Supplementary Note: Sequential edits to an antibody Fv against an actinomycete single-stranded DNA-binding protein

The chemical problem here is a surface crowded with arginine. One strand of the target alternates positive side chains with small or greasy ones, an arginine and two alanines continue it into a loop, and a shallow hydrophobic patch with a few acids lies alongside. A binder must satisfy or avoid the positive charge while still burying enough nonpolar surface. The target is the single-stranded DNA-binding protein from Actinomycetes, a member of a family that coats exposed DNA strands. All structures and outcomes below are computed, not measured: a model judged each interface, and no binding was tested.

Target sequence: MPTEALEREPGTSGQDDRLRSRNEVVLVGRVSSEPETRELPSGDLLVSWRVVVDRPPPRRLPEGRKPPTIDTVDCVAWSAGVRRTARGLSVGDVVAVEGALRRRFWRGGTGMQSRTEVEVESMRRLRRAAAG

Starting Fv, heavy then light chain: VH: DVQLQESGPSLVKPSQTLSLTCSVTGDSITSEKWSWIRKFPGNRLEYMGYVDFDGDPSYNPSLKSRISITRDTSKNQYYLDLNSVTTEDTATYYCANLLLTYWGQGTLVTVSA VL: DIVLTQSPATLSVTPGNSVSLSCRASQSVLIWFHWYQQKSHESPRLLIKFRSIRASGIPSRFSGSGSGTDFTLSINSVETEDFGMYFCQQSVTSNRTFGGGTKLEIK

This is the structural model for those sequences.
Amino acid sequence: MPTEALEREPGTSGQDDRLRSRNEVVLVGRVSSEPETRELPSGDLLVSWRVVVDRPPPRRLPEGRKPPTIDTVDCVAWSAGVRRTARGLSVGDVVAVEGALRRRFWRGGTGMQSRTEVEVESMRRLRRAAAG
Amino acid sequence: DVQLQESGPSLVKPSQTLSLTCSVTGDSITSEKWSWIRKFPGNRLEYMGYVDFDGDPSYNPSLKSRISITRDTSKNQYYLDLNSVTTEDTATYYCANLLLTYWGQGTLVTVSA
Amino acid sequence: DIVLTQSPATLSVTPGNSVSLSCRASQSVLIWFHWYQQKSHESPRLLIKFRSIRASGIPSRFSGSGSGTDFTLSINSVETEDFGMYFCQQSVTSNRTFGGGTKLEIK
Repeated sequence: MPTEALEREPGTSGQDDRLRSRNEVVLVGRVSSEPETRELPSGDLLVSWRVVVDRPPPRRLPEGRKPPTIDTVDCVAWSAGVRRTARGLSVGDVVAVEGALRRRFWRGGTGMQSRTEVEVESMRRLRRAAAG
Repeated sequence: DVQLQESGPSLVKPSQTLSLTCSVTGDSITSEKWSWIRKFPGNRLEYMGYVDFDGDPSYNPSLKSRISITRDTSKNQYYLDLNSVTTEDTATYYCANLLLTYWGQGTLVTVSA
Repeated sequence: DIVLTQSPATLSVTPGNSVSLSCRASQSVLIWFHWYQQKSHESPRLLIKFRSIRASGIPSRFSGSGSGTDFTLSINSVETEDFGMYFCQQSVTSNRTFGGGTKLEIK
């Protein structure tokens, strides 16, 4: 079984046998929701939006059902720079996103709820949606 | 498909302004950012700058005092002006989108007396 | 300025063998790193964008990997059409520096 590549820190003499934690997400996809700015009770700001990423075509089609063609990814931005970029997004823009997966928990009406989202560290708009 | 085509003079005298046009077909020029890149003799590539979605430029700092990148959305074209050229500006000039997925064929510009 | 150092300058390979091309950045560029191919008498062609994402139409024998400063382009089972120049590029700073290139040639 191939071992996932694990980079060692510079300056380590090769005596470190622990695995390094890694949480890195890179996406290129289309914006599928208008960005929404929210202010928390603490006064902290965040912006949330959604990105659609195409799946590669399957190598062979499953019998009797059609495979999904996209994945939809929830994104959130906390830093001022990324929030500024996110607020300028429009549905249909193509973006490149780098960040980390975060799982957020809260209490709902039927118990604990959770959502997995990408906390975006850097992002660039690659293409503006065509004027409609 | 998106196509890009450079046009302009192949010979420019020192101290003059090098002016090139990139014509874009198959896409709206306002949907992307659009770049100029040049290749010197000896296979060295230099990124010169781009014009963004709103027509605002971003330039390589080494060229900032001499370069202008502009566009005309009605013609679906964008332009390079490089002032005060010297023989060191002799290169093949390419237009391309910012991601460099679409390139023009390139045009050789020689700066010579 | 971010300096990109490509090595080796020239790589001779027999078709069918695999190769790796190296590019080192003087400071971290994260994912804002790309690979290009330029064959004789052609415009450059994007191979790998954002460190590891193969561009549309690029054969699966090409792959990119790396960290924030050390990047590798791998070509499994080199074909005769792969010979030419290979350039790395960073897109963090406004000069969007290219590396000096690696020439891949037939052994």

Binder residues carry the prefix H: or L:, and target residues carry none. Numbering simply runs along each chain as shown, not by an antibody scheme.

In the starting model the heavy chain covers the end of the strand and the loop after it. H:Asp27 and H:Glu32 form salt bridges with Arg127, H:Asp54 forms one with Arg128, H:Phe53 packs over Arg125, Arg127 and Arg128, and H:Leu99 rests on Leu126. The light chain covers the hydrophobic patch and the strand's earlier part. L:Phe50 and L:Trp32 supply aromatic surface, L:Ile31 packs on Val26 and Glu98, L:Ser91 hydrogen-bonds to Arg124, and L:Arg51 pairs with Glu24.

1. The first mutant carries two edits to the starting design: asparagine in place of H:Thr30 in CDR-H1, and aspartate in place of L:Phe50 in CDR-L2. H:Thr30 only grazes Arg128, whereas L:Phe50 packs on Val28, Ala96 and Leu126. The mutant ranks far lower, and the starting design remains the working design. The model settles on no reliable pose, so there are no new contacts to read. A likely reason is that aspartate puts a charge where the target offers nonpolar side chains, though the paired edits are not separated.

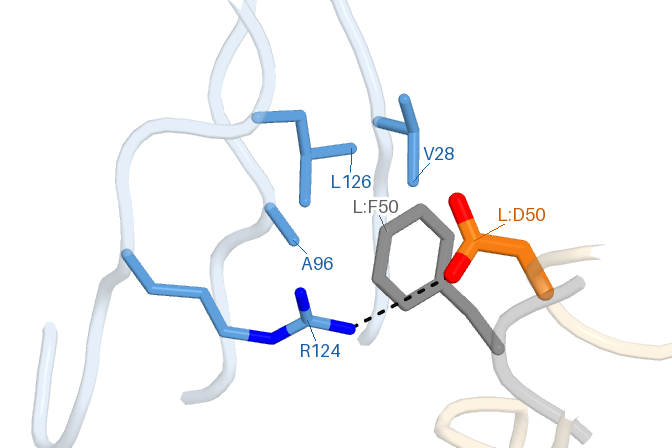
Close-up of aspartate in place of L:Phe50, with the old side chain gray, the new one orange and target residues Val28, Ala96, Arg124 and Leu126 blue. Only one of the repeated predictions is pictured each time, with dashes for its possible hydrogen bonds; the description keeps to bonds found in a majority of the models.

2. The next edit is leucine in place of H:Ser31, in CDR-H1. The serine touches the target only through a backbone-to-backbone hydrogen bond with Arg128. The mutant is superior by the score and becomes the working design. H:Leu31 keeps that backbone bond and adds side-chain packing on Arg127 and Ala130. As this is a single edit, the gain belongs to it, and the added nonpolar contact probably explains it.

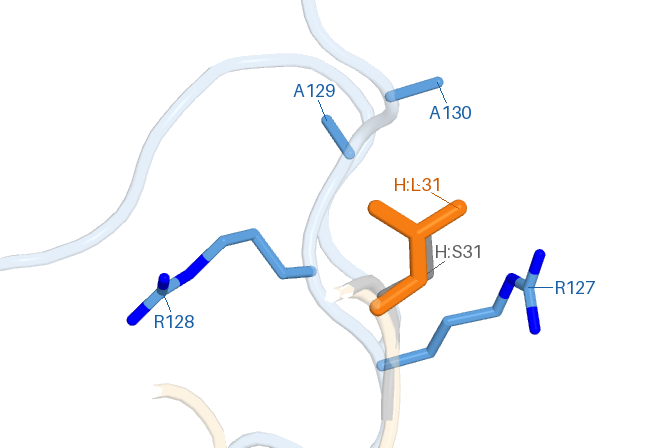
Close-up of leucine in place of H:Ser31, with target residues Arg127, Arg128, Ala129 and Ala130.

3. Two edits come together: arginine in place of H:Lys33 in CDR-H1, and glycine in place of L:Leu30 in CDR-L1. Neither old residue has a steady contact with the target. The mutant is predicted to boost binding, and both edits are carried forward. The side chain of H:Arg33 now hydrogen-bonds to the backbone of Arg125, L:Gly30 lightly touches Glu98, and the neighboring L:Trp32 gains a hydrogen bond to Ser122. The new polar contacts may account for the gain, but the share of each edit is unknown.

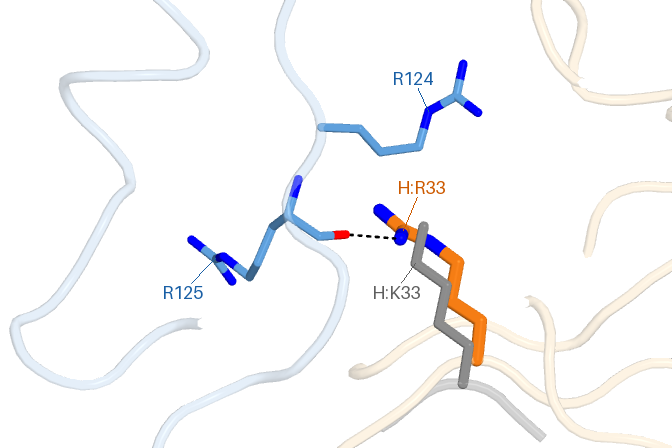
Close-up of arginine in place of H:Lys33, with target residues Arg124 and Arg125.

4. This mutant has isoleucine in place of H:Leu99 in CDR-H3 and tryptophan in place of L:Arg96 in CDR-L3. H:Leu99 packs on Leu126, while L:Arg96 sits close to Arg124, positive beside positive. The result is a tie by the score, and the working design stays as it is. H:Ile99 makes only slight contact with Leu126, L:Trp96 only slight contact with Arg124, and L:Val92 loses its backbone hydrogen bond to Arg124. Removing a like-charge pair may offset the weaker contacts, but the model does not show this directly.

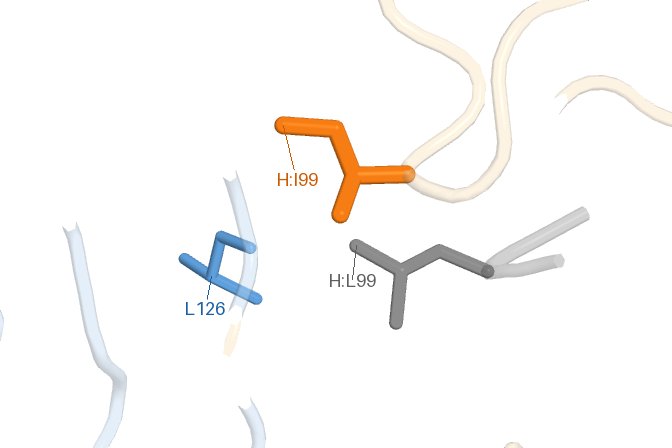
Close-up of isoleucine in place of H:Leu99, with target residue Leu126.

5. Valine now takes the place of H:Leu99, and serine the place of L:Arg51 in CDR-L2. The leucine packs on Leu126. The arginine forms a salt bridge with Glu24, though it also lies near the like-charged Arg22. The mutant underperforms in silico, and neither edit is kept. H:Val99 has only a marginal contact with Leu126 and L:Ser51 has no steady one; L:Ile53 begins to pack on Val26, while L:Val92 loses its backbone bond to Arg124. The lost salt bridge is a plausible cause, though the smaller valine may contribute.

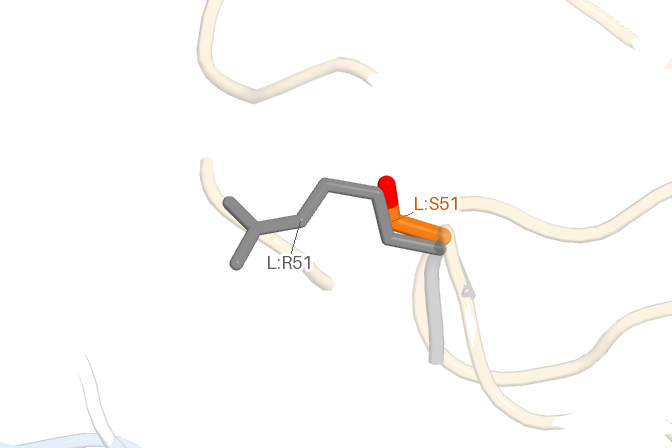
Close-up of serine in place of L:Arg51, with the old binder laid onto the new pose and no target residue close enough to be drawn.

6. Four edits arrive at once: arginine in place of H:Phe53 in CDR-H2, phenylalanine in place of L:Ile31 in CDR-L1, tyrosine in place of L:Arg51 in CDR-L2, and valine in place of L:Ser91 in CDR-L3. In the working design H:Phe53 packs on Arg127 and Arg128, L:Ile31 packs on Val26 and Glu98, L:Arg51 pairs with Glu24, and L:Ser91 hydrogen-bonds to Arg124 through both backbone and side chain. The mutant is far inferior by the score, and the working design is unchanged. No dependable pose emerges. Arginine at H:53 would add positive charge beside arginines, a likely handicap, but four simultaneous edits leave the blame undivided.

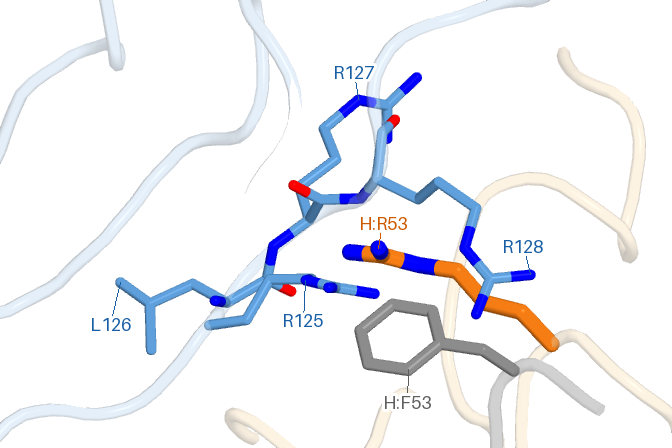
Close-up of arginine in place of H:Phe53, laid onto the earlier design's pose, with target residues Arg125, Leu126, Arg127 and Arg128.

7. Here tyrosine stands in place of L:Trp32 in CDR-L1 and glutamate in place of L:Arg51. The tryptophan packs on Ala96, Ser122, Met123 and Arg124 and hydrogen-bonds to Ser122; the arginine holds its salt bridge with Glu24. Predicted binding is greatly diminished, and both edits are dropped. Again the model gives no pose worth interpreting. Glutamate would swap an attraction to Glu24 for a repulsion, which may matter, but the loss of the larger tryptophan cannot be ruled out.

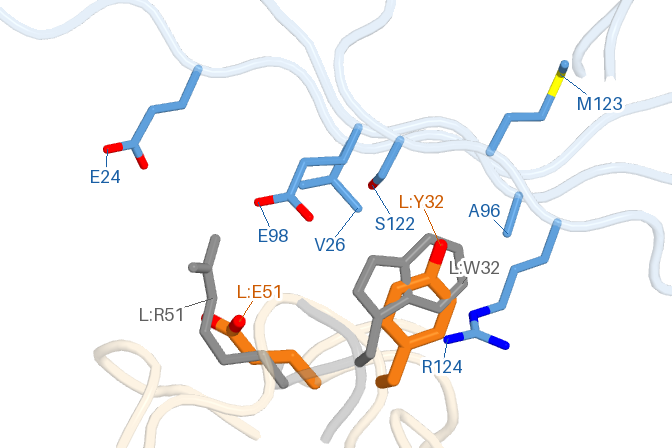
Close-up of tyrosine in place of L:Trp32 and glutamate in place of L:Arg51, with target residues including Glu24, Ala96, Ser122 and Arg124.

8. A single edit puts phenylalanine in place of L:Val92, in CDR-L3. The valine's contact is a hydrogen bond from its backbone to Arg124. The mutant ranks level with the working design, which is retained. L:Phe92 makes the same backbone bond and no new steady contact. That fits the tie: this bond does not depend directly on the side chain.

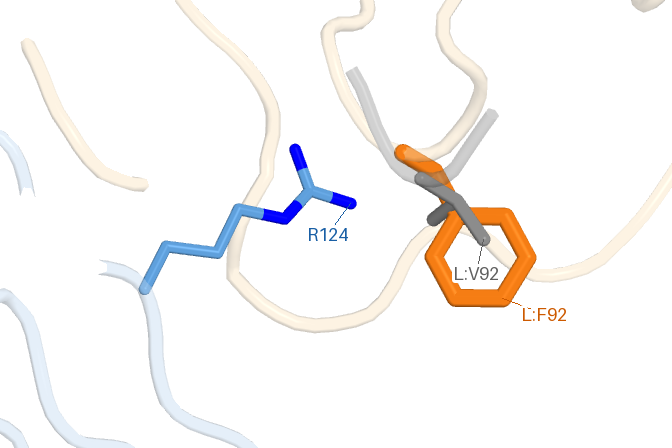
Close-up of phenylalanine in place of L:Val92, with target residue Arg124.

9. Glutamine replaces H:Glu32 in CDR-H1, again alone. The glutamate packs on Arg127 and forms a salt bridge with it. By the score the two designs are equivalent, and the glutamate stays. H:Gln32 still packs on Arg127 but without the salt bridge, while H:Leu31 extends its packing to Arg128. That extra contact may compensate for the lost charge pairing.

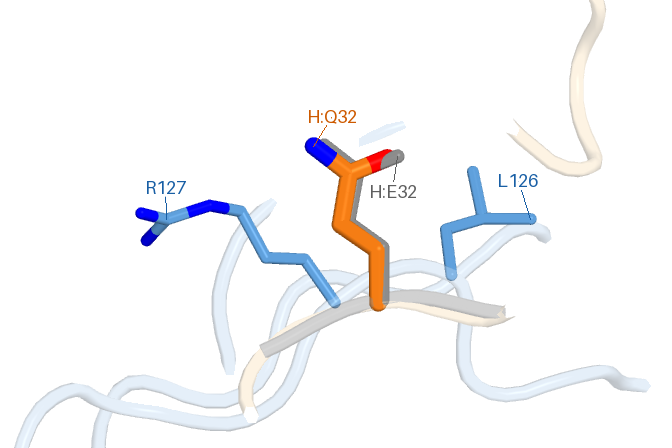
Close-up of glutamine in place of H:Glu32, with target residues Leu126 and Arg127.

10. Two CDR-H1 edits are combined: tyrosine in place of H:Asp27 and phenylalanine in place of H:Leu31. The aspartate forms a salt bridge with Arg127; the leucine packs on Arg127 and Ala130 and keeps its backbone bond to Arg128. The mutant ranks lower and is set aside. H:Tyr27 makes a hydrogen bond to Arg127 instead of a salt bridge, and H:Phe31 keeps the backbone bond and Ala130 but not the packing on Arg127. H:Glu32 also stops packing on Arg127, and L:Val92 loses its backbone bond to Arg124. The weaker hold on Arg127 is the likeliest reason, whichever edit causes it.

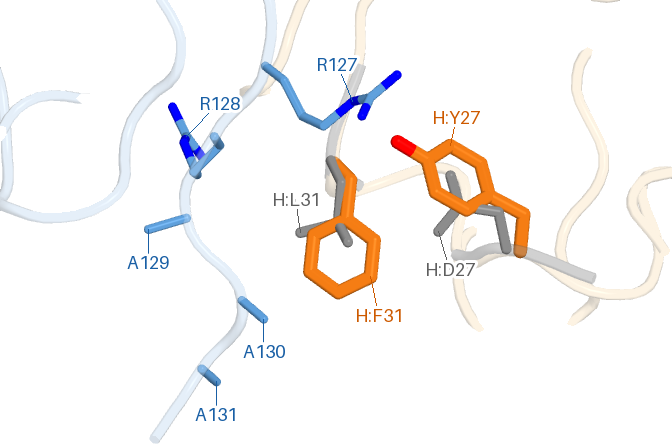
Close-up of phenylalanine in place of H:Leu31 and tyrosine in place of H:Asp27, with target residues including Arg127, Arg128 and Ala130.

11. Arginine again takes the place of H:Phe53, this time with glycine in place of L:Ile31. The old residues pack on Arg127 and Arg128, and on Val26 and Glu98, respectively. The mutant is inferior by the score, and the working design stands. The binder now sits differently on the target: H:Arg53 forms salt bridges with Glu119 and Glu121 and packs on both, close to the like-charged Arg102, while L:Gly31 has no steady contact. Arginine may favor these acids over the original arginine-rich edge, though the loss of isoleucine's side chain could also contribute.

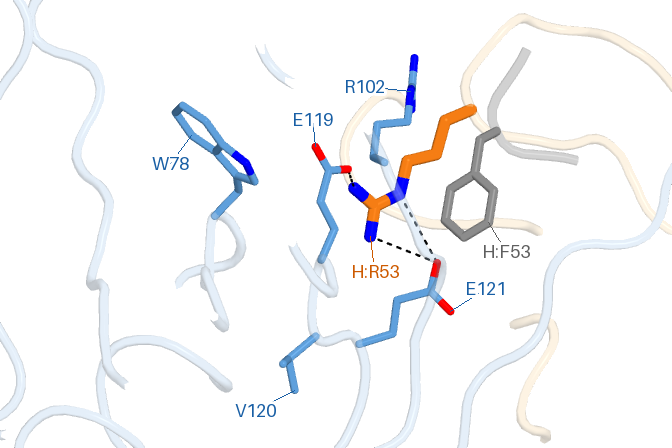
Close-up of arginine in place of H:Phe53, with the old binder laid onto the new pose and target residues including Arg102, Glu119 and Glu121.

12. Four edits are made together: isoleucine in place of H:Leu99, methionine in place of L:Ile53 in CDR-L2, phenylalanine in place of L:Val92, and tryptophan in place of L:Arg96. H:Leu99 packs on Leu126, L:Ile53 lightly touches Val26 and Val28, L:Val92 makes its backbone bond to Arg124, and L:Arg96 lies near that same arginine. The mutant outperforms the working design in silico and replaces it, with all four edits. L:Met53 packs on Val28 and L:Phe92 on Ala5, but H:Ile99 only skims Leu126 and L:Trp96 has no steady contact. Three of these edits appear above in mutants that merely tie, so the methionine or the combination may matter; the contacts do not decide which.

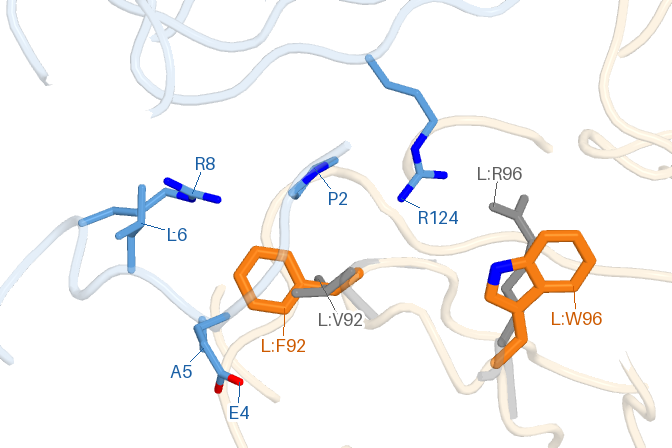
Close-up of phenylalanine in place of L:Val92 and tryptophan in place of L:Arg96, with the old binder laid onto the new pose and target residues including Ala5 and Arg124.

13. Methionine is now tried in place of L:Phe92, which packs on Ala5. The score hardly distinguishes the two, and the phenylalanine stays. L:Met92 gives up Ala5 and regains the backbone hydrogen bond to Arg124. One modest contact seems to be traded for another.

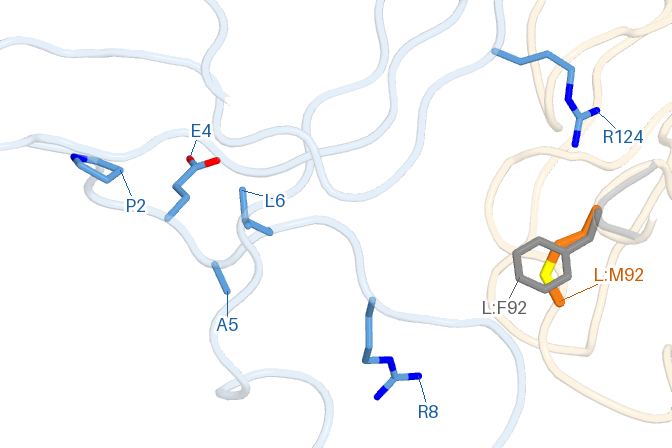
Close-up of methionine in place of L:Phe92, with target residues including Ala5 and Arg124.

14. Two CDR-H3 and CDR-L3 edits are paired: glycine in place of H:Leu98 and tyrosine in place of L:Trp96. The leucine just reaches Arg124, and the tryptophan has no steady contact. The mutant ranks higher and becomes the working design with both edits. H:Gly98 contacts nothing steadily and L:Tyr96 makes slight contact with Arg124. Nearby, H:Arg33 now packs on Arg124 and L:Phe92 recovers its backbone bond to it, while H:Glu32 and L:Met53 lose their packing on Arg127 and Val28. Removing the bulky leucine may let neighbors settle closer to Arg124, but the model does not isolate either edit.

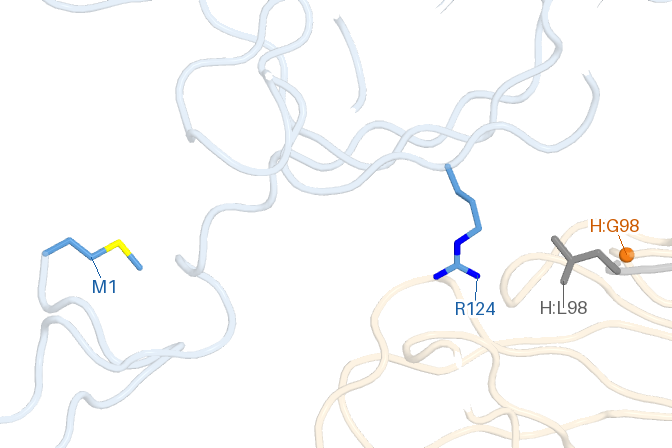
Close-up of glycine in place of H:Leu98, with target residues Met1 and Arg124.

This last mutant is the best design overall, and it is predicted to be far superior to the starting Fv. It differs from the start by H:Leu31, H:Arg33, H:Gly98, H:Ile99, L:Gly30, L:Met53, L:Phe92 and L:Tyr96.

Best design, heavy then light chain: VH: DVQLQESGPSLVKPSQTLSLTCSVTGDSITLERWSWIRKFPGNRLEYMGYVDFDGDPSYNPSLKSRISITRDTSKNQYYLDLNSVTTEDTATYYCANGILTYWGQGTLVTVSA VL: DIVLTQSPATLSVTPGNSVSLSCRASQSVGIWFHWYQQKSHESPRLLIKFRSMRASGIPSRFSGSGSGTDFTLSINSVETEDFGMYFCQQSFTSNYTFGGGTKLEIK

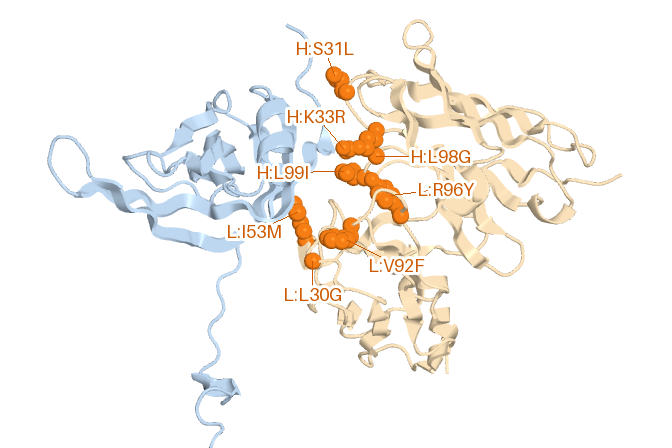
The whole complex of the best design, target pale blue and binder pale orange, with side chains that differ from the start as orange spheres.

What this target wants, as far as the predictions favor anything, is nonpolar surface laid between well-placed charges. The clearest single lesson is at H:31, where leucine outranks serine by packing beside the arginines and Ala130; phenylalanine there appears only in a poorer pair. H:53 favors an aromatic residue, since both mutants with arginine rank lower, though always with other edits. L:50 and L:32 appear to need large aromatics over the hydrophobic patch and strand, with the same caution.

Acids suit the arginine-rich end: H:Asp27 and H:Asp54 keep their salt bridges in the best model, although H:Glu32 can become glutamine without a predicted cost. L:51 favors arginine facing Glu24, as serine, tyrosine and glutamate all occur in lower-ranked mutants. Positive charge is therefore not barred, and H:Arg33 succeeds in its pair while bonding to the target's backbone. L:92 tolerates valine, phenylalanine or methionine, and H:99 accepts isoleucine in place of leucine. The things to avoid are an acid on the nonpolar patch, arginine at H:53, and the loss of L:Arg51's partnership with Glu24.